The target is a bacterial DUF433 domain-containing protein. Its binding site combines loops, which offer exposed backbone and a prominent arginine, with a helical stretch of acidic and hydrophobic residues.

Target sequence: MKPKEIDYLHITVDKNICGGRPIIKGTRTSVANIAGYYLMGLTPEEIQRELPHLNLSQVFDALAFYLDHRETIDREIEQDREEVVSIEFPAGKY

Starting antibody Fv: VH: QVQLVQSGAEVKKPGASVKVSCKAFGYTFTKYNIHWVRQAPGQGLEWVGWINTDNGDTNYAQKFQGRVTMTRDTSISTAYMELSRLRSDDTAVYYCAREHQYRPLFDIWGQGTMVTVSS VL: DIQMTQSPSSVSASVGDRVTIACRASESSNQPLNWYQQRPGKAPQLLIYAYNKRASGVPSRFSGSGSGTDFTLTINSLQPEDFATYYCQQLGGYTATFGGGTKLEIK

Folding the sequences together gives this model.
């Protein structure tokens, strides 16, 4: 009998949310957001305190997913550093 | 140049329907959800619903369920909102807004379409 | 659905003043909080996203803070162009919610 494959309990993709990035089920909190805190040096417990809508098992699940998919999530983290441009606030116009 | 351009003002009688268009310029239309937000004169912003422009999925605020239909035509990069069985309290400016591709925010707004419902 | 309550509903202030606008969510949200500015006769535009990040080109006199259920927008050294209505907003799950707005008027 071959071992059963078990997916990440708290991680999903929804094409309608965050452009299909991996998220915590039922939220718009992405794995990239959680992994970003981890790369800043926060422990999973400290991350949970910063994101109080999550429980600790969700944080650990996201970090495990990140470590299994580093290249893809690292690109998303880098994209998250980009400023959002407001079309009606161009520099020096108002 | 990235922008959303909406159809012109409408005057309607109670019981009629109105269909407002929102045409996208300067970006790939199917990569971004479009939301509709209305604002009655002197009032705040009220969310109506959204459409995923790629697959056509929609979600409407409960208040508008059964009266609103959101569609899109990807060949002309245009989203539509149709509101039926109009009442005088549907008088408002109707905005379309683009949801950022991966952030939960509206980064581009149309200029608004005034819909006036009167006898 | 989460309810968003803004206070005050309006405020009168002078150029150069510091103004603080509050937004309270009915419960702790799964989503970042955003602020929009709407000048009279114009569409809203993004001002602050993810609690405290300014959209590109937004002057540094605008700052956001808060977490959980309590959030603030602060405008330091008010300028004539800042007289507008400000809305907090969250986009959560499949719905969006706006606060009721705060109208900032010249004294």
């Amino acid at each position: 009998m071959k071992p059963k494959e078990i997916d990440y309990l708290h991680i999903t993709v929804d094409k309608n949310i965050c452009g299909g990035r991996p998220i915590i089920k039922g939220t718009r909190t992405s794995v990239a957001n959680i992994a970003g805190y981890y790369l800043m040096g926060l422990t999973p417990e400290e991350i949970q305190r910063e994101l109080p809508h999550l429980n600790l098992s969700q944080v650990f699940d996201a970090l495990a997913f990140y470590l299994d998919h580093r290249e893809t999530i690292d690109r998303e983290i880098e994209q998250d550093r980009e400023e959002v441009v407001s079309i009606e606030f161009p520099a020096g116009k108002y | 140049q990235v922008q959303l351009v909406q159809s012109g003002a409408e005057v309607k009688k109670p019981g009629a329907s109105v269909k407002v268009s929102c045409k996208a310029f300067g970006y790939t239309f199917t990569k971004y959800n479009i939301h509709w937000v209305r604002q009655a004169p002197g009032q705040g912003l009220e969310w109506v619903g959204w459409i995923n422009t790629d697959n056509g999925d929609t979600n409407y605020a409960q208040k508008f369920q059964g009266r609103v239909t959101m569609t899109r035509d990807t060949s002309i990069s245009t989203a539509y909102m149709e509101l039926s069985r109009l009442r005088s309290d549907d008088t408002a400016v109707y905005y379309c807004a683009r949801e950022h591709q991966y952030r939960p925010l509206f980064d581009i707004w149309g200029q608004g379409t005034m819909v006036t419902v009167s006898s | 659905d989460i309810q968003m309550t803004q206070s005050p509903s309006s405020v009168s202030a002078s150029v150069g003043d510091r103004v603080t606008i509050a937004c309270r969510a009915s419960e702790s949200s799964n989503q970042p909080l955003n602020w929009y500015q709407q000048r009279p006769g114009k569409a809203p535009q993004l001002l602050i996203y993810a609690y405290n990040k300014r959209a590109s080109g937004v002057p540094s006199r605008f700052s956001g803070s808060g977490s959980g259920t309590d959030f603030t927008l602060t405008i330091n050294s008010l300028q004539p162009e800042d007289f507008a209505t400000y809305y907090c907003q969250q986009l959560g799950g499949y719905t969006a919610t706006f606060g009721g707005g705060t109208k900032l008027e010249i004294k």

All structures and outcomes here are computed rather than measured, with each mutation's effect inferred from the predicted interface. Numbering runs sequentially along each chain, not by an antibody scheme.

At the start, heavy-chain N33, W50, N52 and D57 surround target N16, and heavy-chain E99 forms a salt bridge with target R28. Other CDR-H3 residues reach target Q79 through I87. The light chain also meets target R28 and V84, along with D14, I17 and H53.

The variant with heavy-chain P104Y and I108F is predicted to bind more weakly than the starting design, which remains the running best. The proline only grazes target R28, while the isoleucine rests against target I87. Aromatic replacements may crowd these spots, but the variant cannot be placed reliably, so its contacts are unknown.

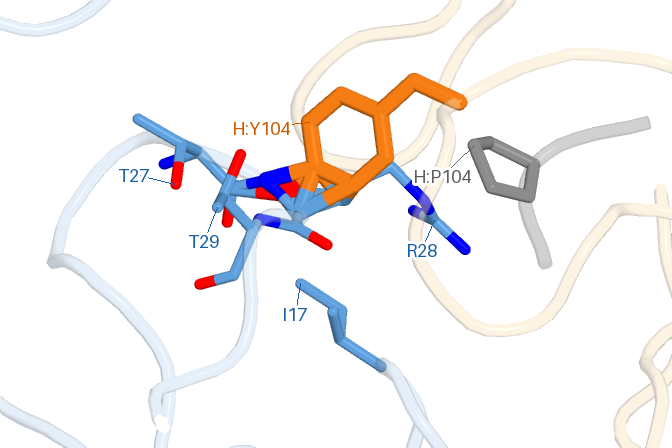
Heavy-chain P104Y near target I17, T27, R28 and T29, with the old side chain gray, the new one orange and target residues blue. Only one of the repeated predictions is pictured each time, with dashes for its possible hydrogen bonds; the text follows the consensus of the predictions, so the two can differ.

For binding, heavy-chain Y102R with light-chain Q31G is predicted to be about neutral. The arginine trades the tyrosine's hydrogen bond to target Q79 for salt bridges with target D80 and E83, but sits near the like charge of target R21. The glycine gives up packing against target R28. The pose shifts, and gains and losses plausibly cancel. Neither mutation is kept.

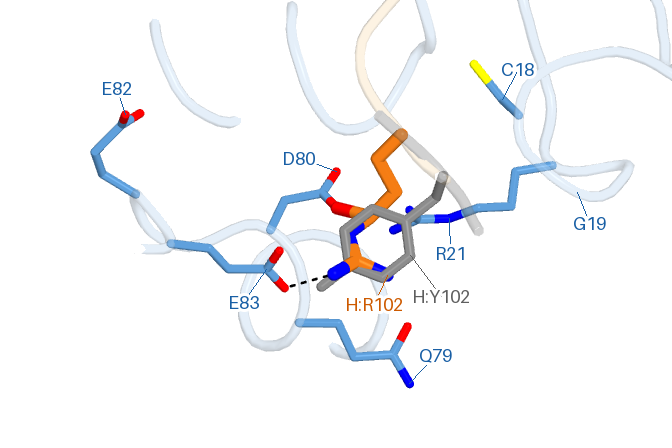
Heavy-chain Y102R with target R21, Q79, D80 and E83.

The variant carrying heavy-chain E99A and light-chain L91I is expected to lose affinity and is dropped. Both original residues engage target R28, the glutamate by charge and the leucine by packing. No dependable pose emerges, but alanine cannot form a salt bridge, which is one likely cost.

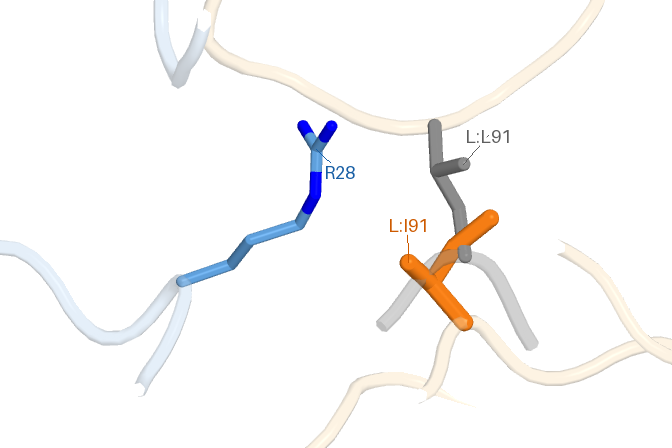
Light-chain L91I beside target R28, with the variant laid onto the earlier pose.

Heavy-chain N52W with light-chain Y49T is modelled as a compromised binder and is set aside. The asparagine hydrogen-bonds to target N16, and the framework tyrosine lies against target V84 and bonds to its backbone. The new arrangement is uncertain, and disturbing either patch could account for the decline.

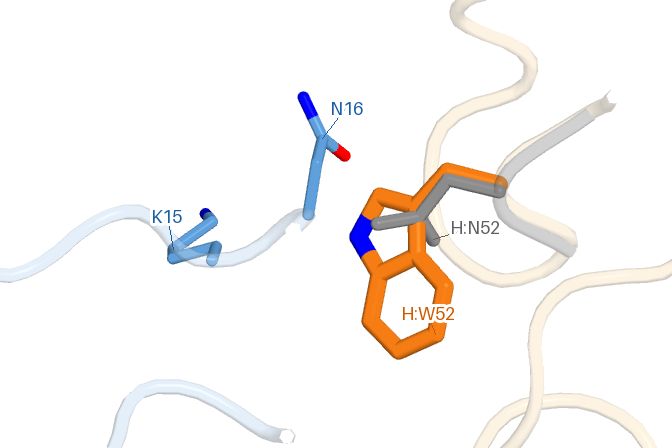
Heavy-chain N52W near target K15 and N16, with the variant laid onto the earlier pose.

Applied to the running best, heavy-chain D107I with light-chain Y49D is roughly binding-neutral in prediction. The new isoleucine meets target I87 more fully than the aspartate does, but heavy-chain I108 loses that contact as the pose shifts. Light-chain position 49 lets go of target V84, suggesting that its tyrosine is not indispensable. The starting design stays.

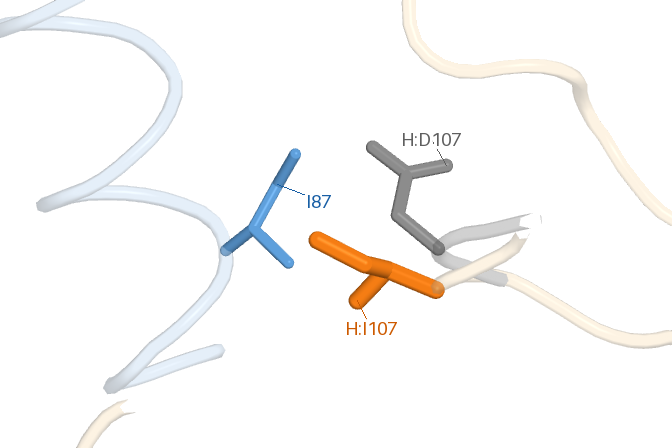
Heavy-chain D107I beside target I87, with the old binder laid onto the new pose.

The variant with heavy-chain H100S and light-chain G93L is predicted to bind far more strongly than the running best. In CDR-H3, histidine packing against target V84 gives way to a serine hydrogen bond with target E83. In CDR-L3, leucine keeps glycine's backbone bond to target R28 and adds packing against target I17, G26 and T27. The pose shifts, and heavy-chain Q101 exchanges its bond to target G19 for one to R21. A small hydroxyl seems to suit the acidic helix while leucine covers unused loop surface, though their shares cannot be separated. Both mutations are carried forward.

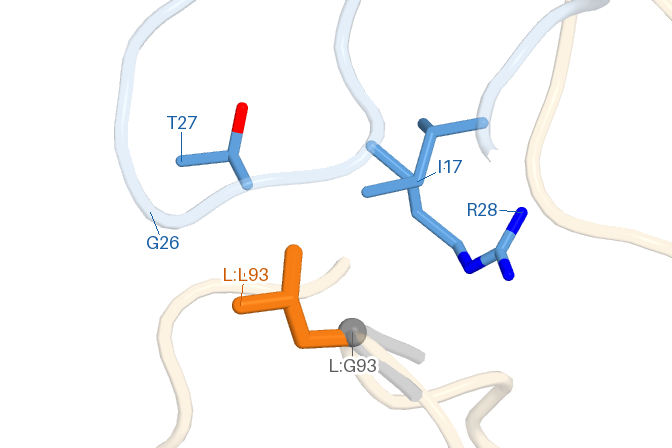
Light-chain G93L with target I17, G26, T27 and R28.

For binding, heavy-chain S100A with light-chain Y94I is predicted to be detrimental. Alanine lacks the hydroxyl that bonds to target E83. Isoleucine retains neither the tyrosine's hydrogen bond to target D14 nor its packing against D14 and I17. Each mutation removes a hydroxyl paired with a carboxylate, so either could be responsible, and neither is kept.

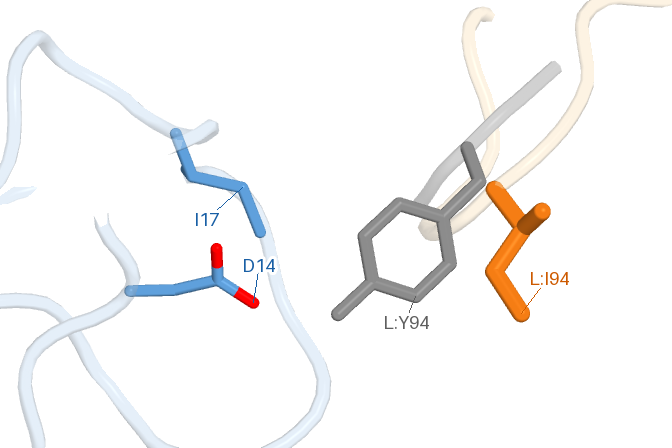
Light-chain Y94I with target D14 and I17.

The heavy-chain R98N and E99Y variant is expected to lose a great deal of affinity and is discarded. The arginine only brushes target E83, whereas the glutamate pairs with target R28. The variant has no trustworthy pose, but another decline on replacing heavy-chain E99 is consistent with that salt bridge mattering.

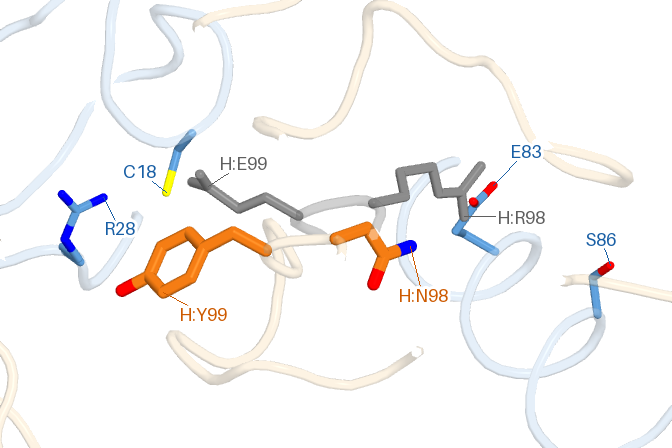
Heavy-chain R98N and E99Y with target C18, R28, E83 and S86.

With heavy-chain Y32H and Y102T, the modelled binder is about equivalent to the running best, which stays. Position 32 skims target E83 either way. At position 102, tyrosine bonds to target R21 and Q79 and spreads across the helix, while threonine only packs against target D80. Heavy-chain N55 gains a bond to target N16, but the contacts do not readily explain why so much loss is tolerated.

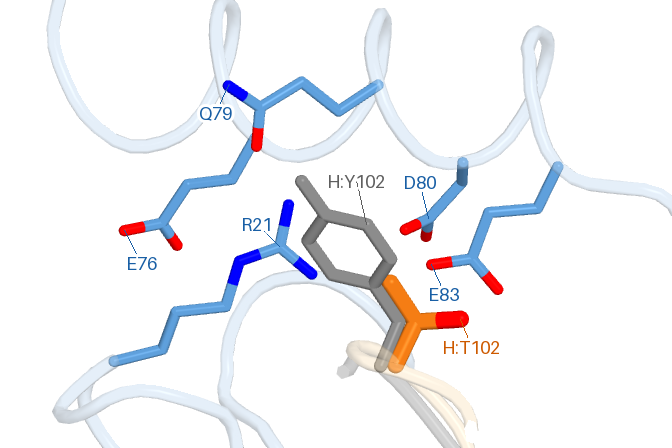
Heavy-chain Y102T with target R21, E76, Q79, D80 and E83.

Applied to the running best, heavy-chain Y102R with light-chain Q31E disfavors predicted binding and is not retained. The arginine loses the tyrosine's bonds to target R21 and Q79, and this time lies against target D80 and E83 without forming salt bridges. The glutamate preserves glutamine's contacts with target T27 and R28, but light-chain Y51 loses its bond to target H53, and light-chain S67 leaves target P52. Either region could carry the cost.

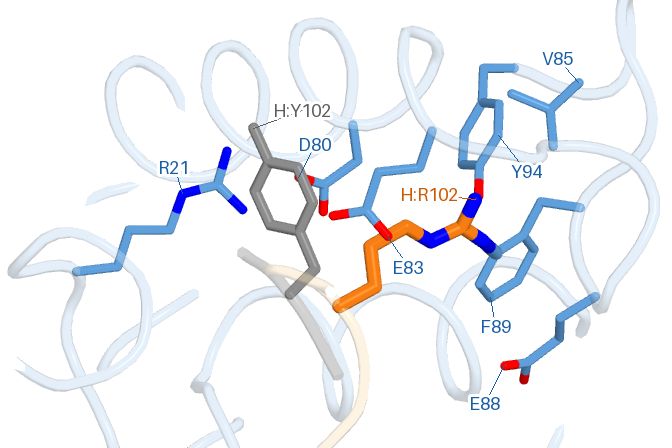
Heavy-chain Y102R with target R21, D80 and E83.

The heavy-chain N33Y and R103S variant is expected to bind more strongly than the running best. In CDR-H1, the asparagine bonds to the backbone of target N16, whereas tyrosine bonds to the backbone of target K15, I17 and G19 and lies against N16 and I17. The serine surrenders a salt bridge with target D80 and finds no lasting partner, and the pose shifts. The tyrosine's fit along the loop plausibly outweighs that loss, although it is not tested alone. Both mutations join the running best.

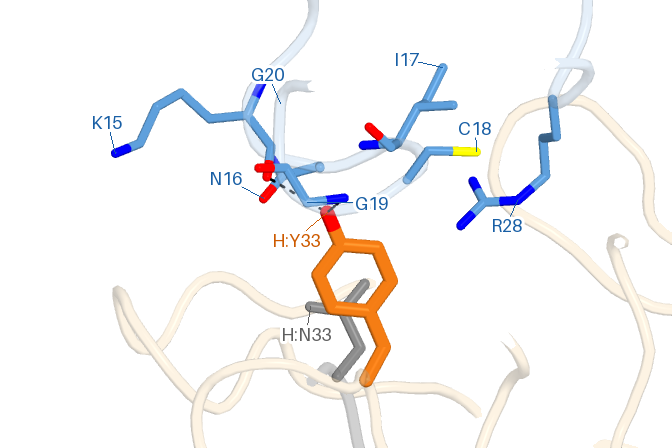
Heavy-chain N33Y with target K15 through G20 and R28.

For binding, heavy-chain N52L with light-chain Y94E is predicted to be severely detrimental, and both are dropped. Leucine cannot reproduce the asparagine's side-chain hydrogen bonding to target N16 and the K15 backbone. Glutamate could bring a negative charge to where tyrosine bonds with the acidic target D14. These remain chemical inferences, since the variant's placement is unresolved.

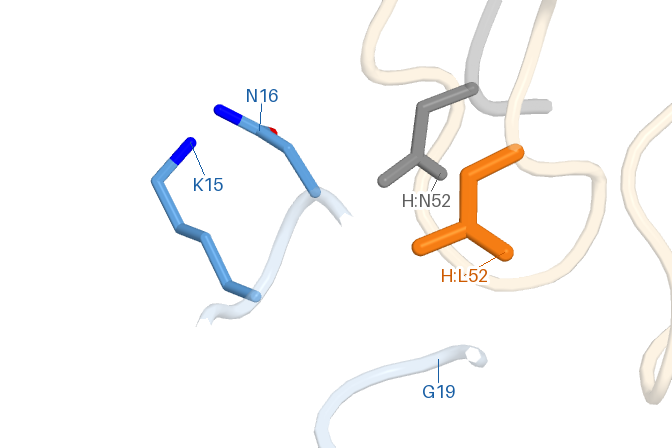
Heavy-chain N52L with target K15, N16 and G19.

The variant with heavy-chain S100H and light-chain Y51Q is expected to lose affinity sharply and is not kept. The restored histidine returns to target V84 at the expense of the bond to E83. In CDR-L2, tyrosine rests on target P52 and bonds to H53, while glutamine scarcely reaches P52. Light-chain Q31 and S67 lose packing too. This fits a preference for serine at heavy-chain position 100, but the light-chain losses may matter as much.

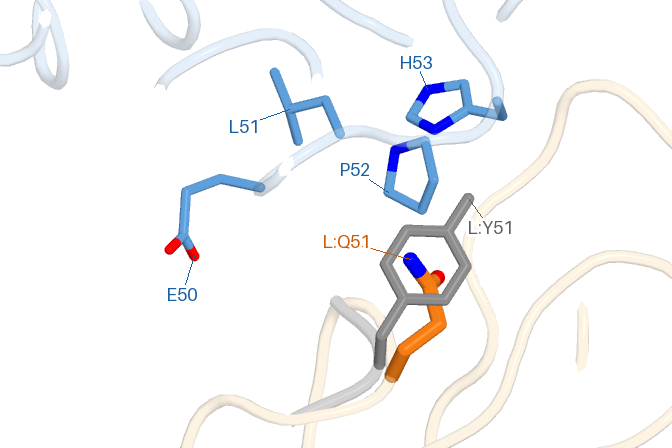
Light-chain Y51Q with target E50, L51, P52 and H53.

Heavy-chain Y33K with P104T is modelled as a heavily compromised binder, leaving the running best unchanged. In a shifted pose, lysine holds only target N16 of the loop that tyrosine spans, and brings its positive charge close to target R28. Threonine packs against R28 as proline does, so the lysine is the likelier cause.

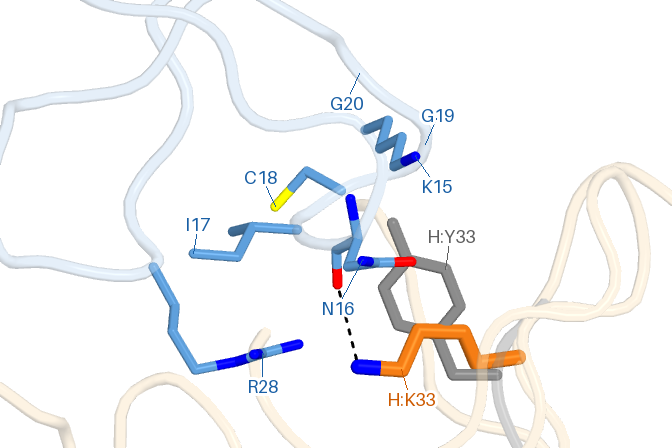
Heavy-chain Y33K with target K15 through G20 and R28.

Applied to the running best, heavy-chain Y102T with S103R disfavors computed binding and is set aside. Threonine keeps target D80 and bonds to E83, but loses the tyrosine's packing against target E83 and V84. Arginine, replacing an unengaged serine, bonds to target N33. Lost packing may be the cost, yet the same threonine and arginine are tolerated in the earlier Y102T variant, so the effect seems to depend on context.

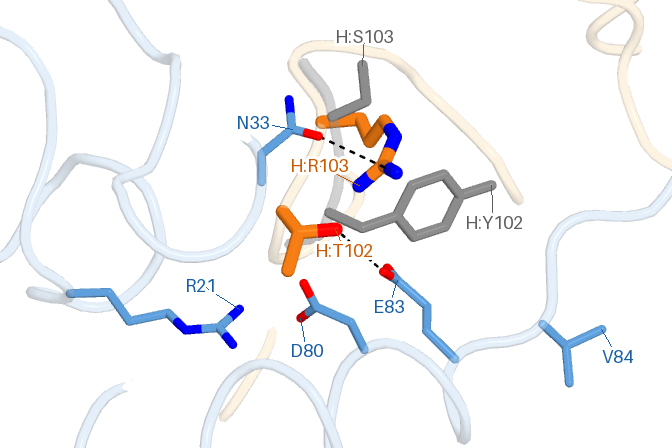
Heavy-chain Y102T and S103R with target R21, N33, D80, E83 and V84.

The variant with heavy-chain W50T and light-chain Q31E is predicted to bind more weakly than the running best, which stands. Tryptophan lies against target N16, a contact the smaller threonine does not sustain. Glutamate again preserves the contacts with target T27 and R28. The missing ring is the visible loss, but both variants containing Q31E decline, so it may contribute.

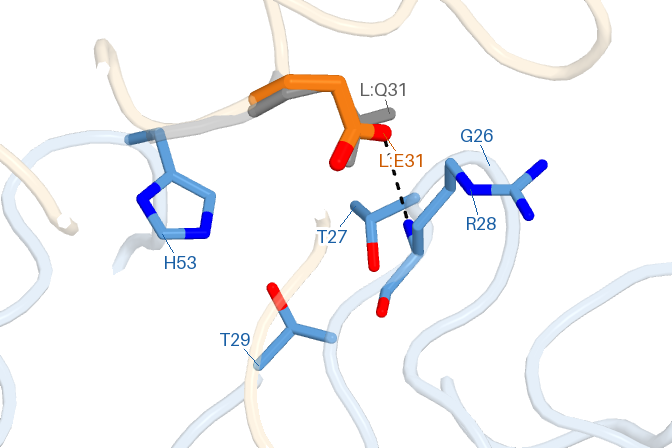
Light-chain Q31E with target G26, T27, R28, T29 and H53.

The overall best design carries heavy-chain N33Y, H100S and R103S with light-chain G93L. It is predicted to bind far better than the start, with moderate confidence in its interface.

Final sequence: VH: QVQLVQSGAEVKKPGASVKVSCKAFGYTFTKYYIHWVRQAPGQGLEWVGWINTDNGDTNYAQKFQGRVTMTRDTSISTAYMELSRLRSDDTAVYYCARESQYSPLFDIWGQGTMVTVSS VL: DIQMTQSPSSVSASVGDRVTIACRASESSNQPLNWYQQRPGKAPQLLIYAYNKRASGVPSRFSGSGSGTDFTLTINSLQPEDFATYYCQQLGLYTATFGGGTKLEIK

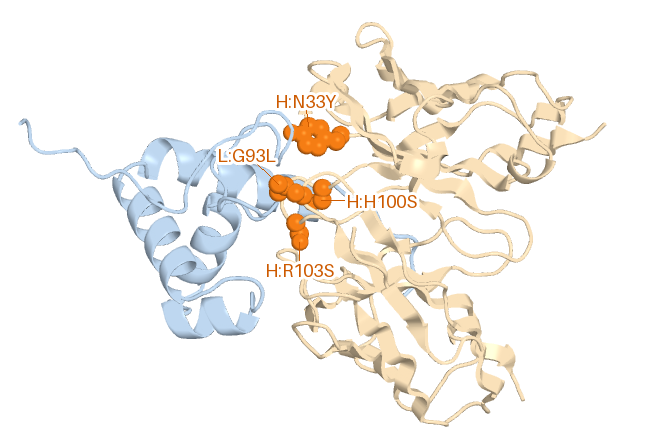
The final complex, with the target pale blue, the binder pale orange and side chains that differ from the start as orange spheres.

The predictions favor a binder that grips the target's loops while offering hydrogen bonds to its acidic helix. Around target N16, they favor tyrosine at heavy-chain 33, supported by the ring of heavy-chain W50 and the amide of heavy-chain N52. Around target R28, they favor acidic heavy-chain E99 and hydrophobic leucine at light-chain 93. Hydroxyl groups appear useful elsewhere: a small serine at heavy-chain 100 for target E83, and tyrosines at light-chain 94 and 51 for target D14 and H53, respectively. Heavy-chain 102 tolerates change only in some settings.

The predictions argue against removing the charged partner of target R28, placing lysine near R28 or glutamate near target D14, and putting large hydrophobic residues at heavy-chain 52. Because every variant pairs two mutations, each of these preferences remains an inference.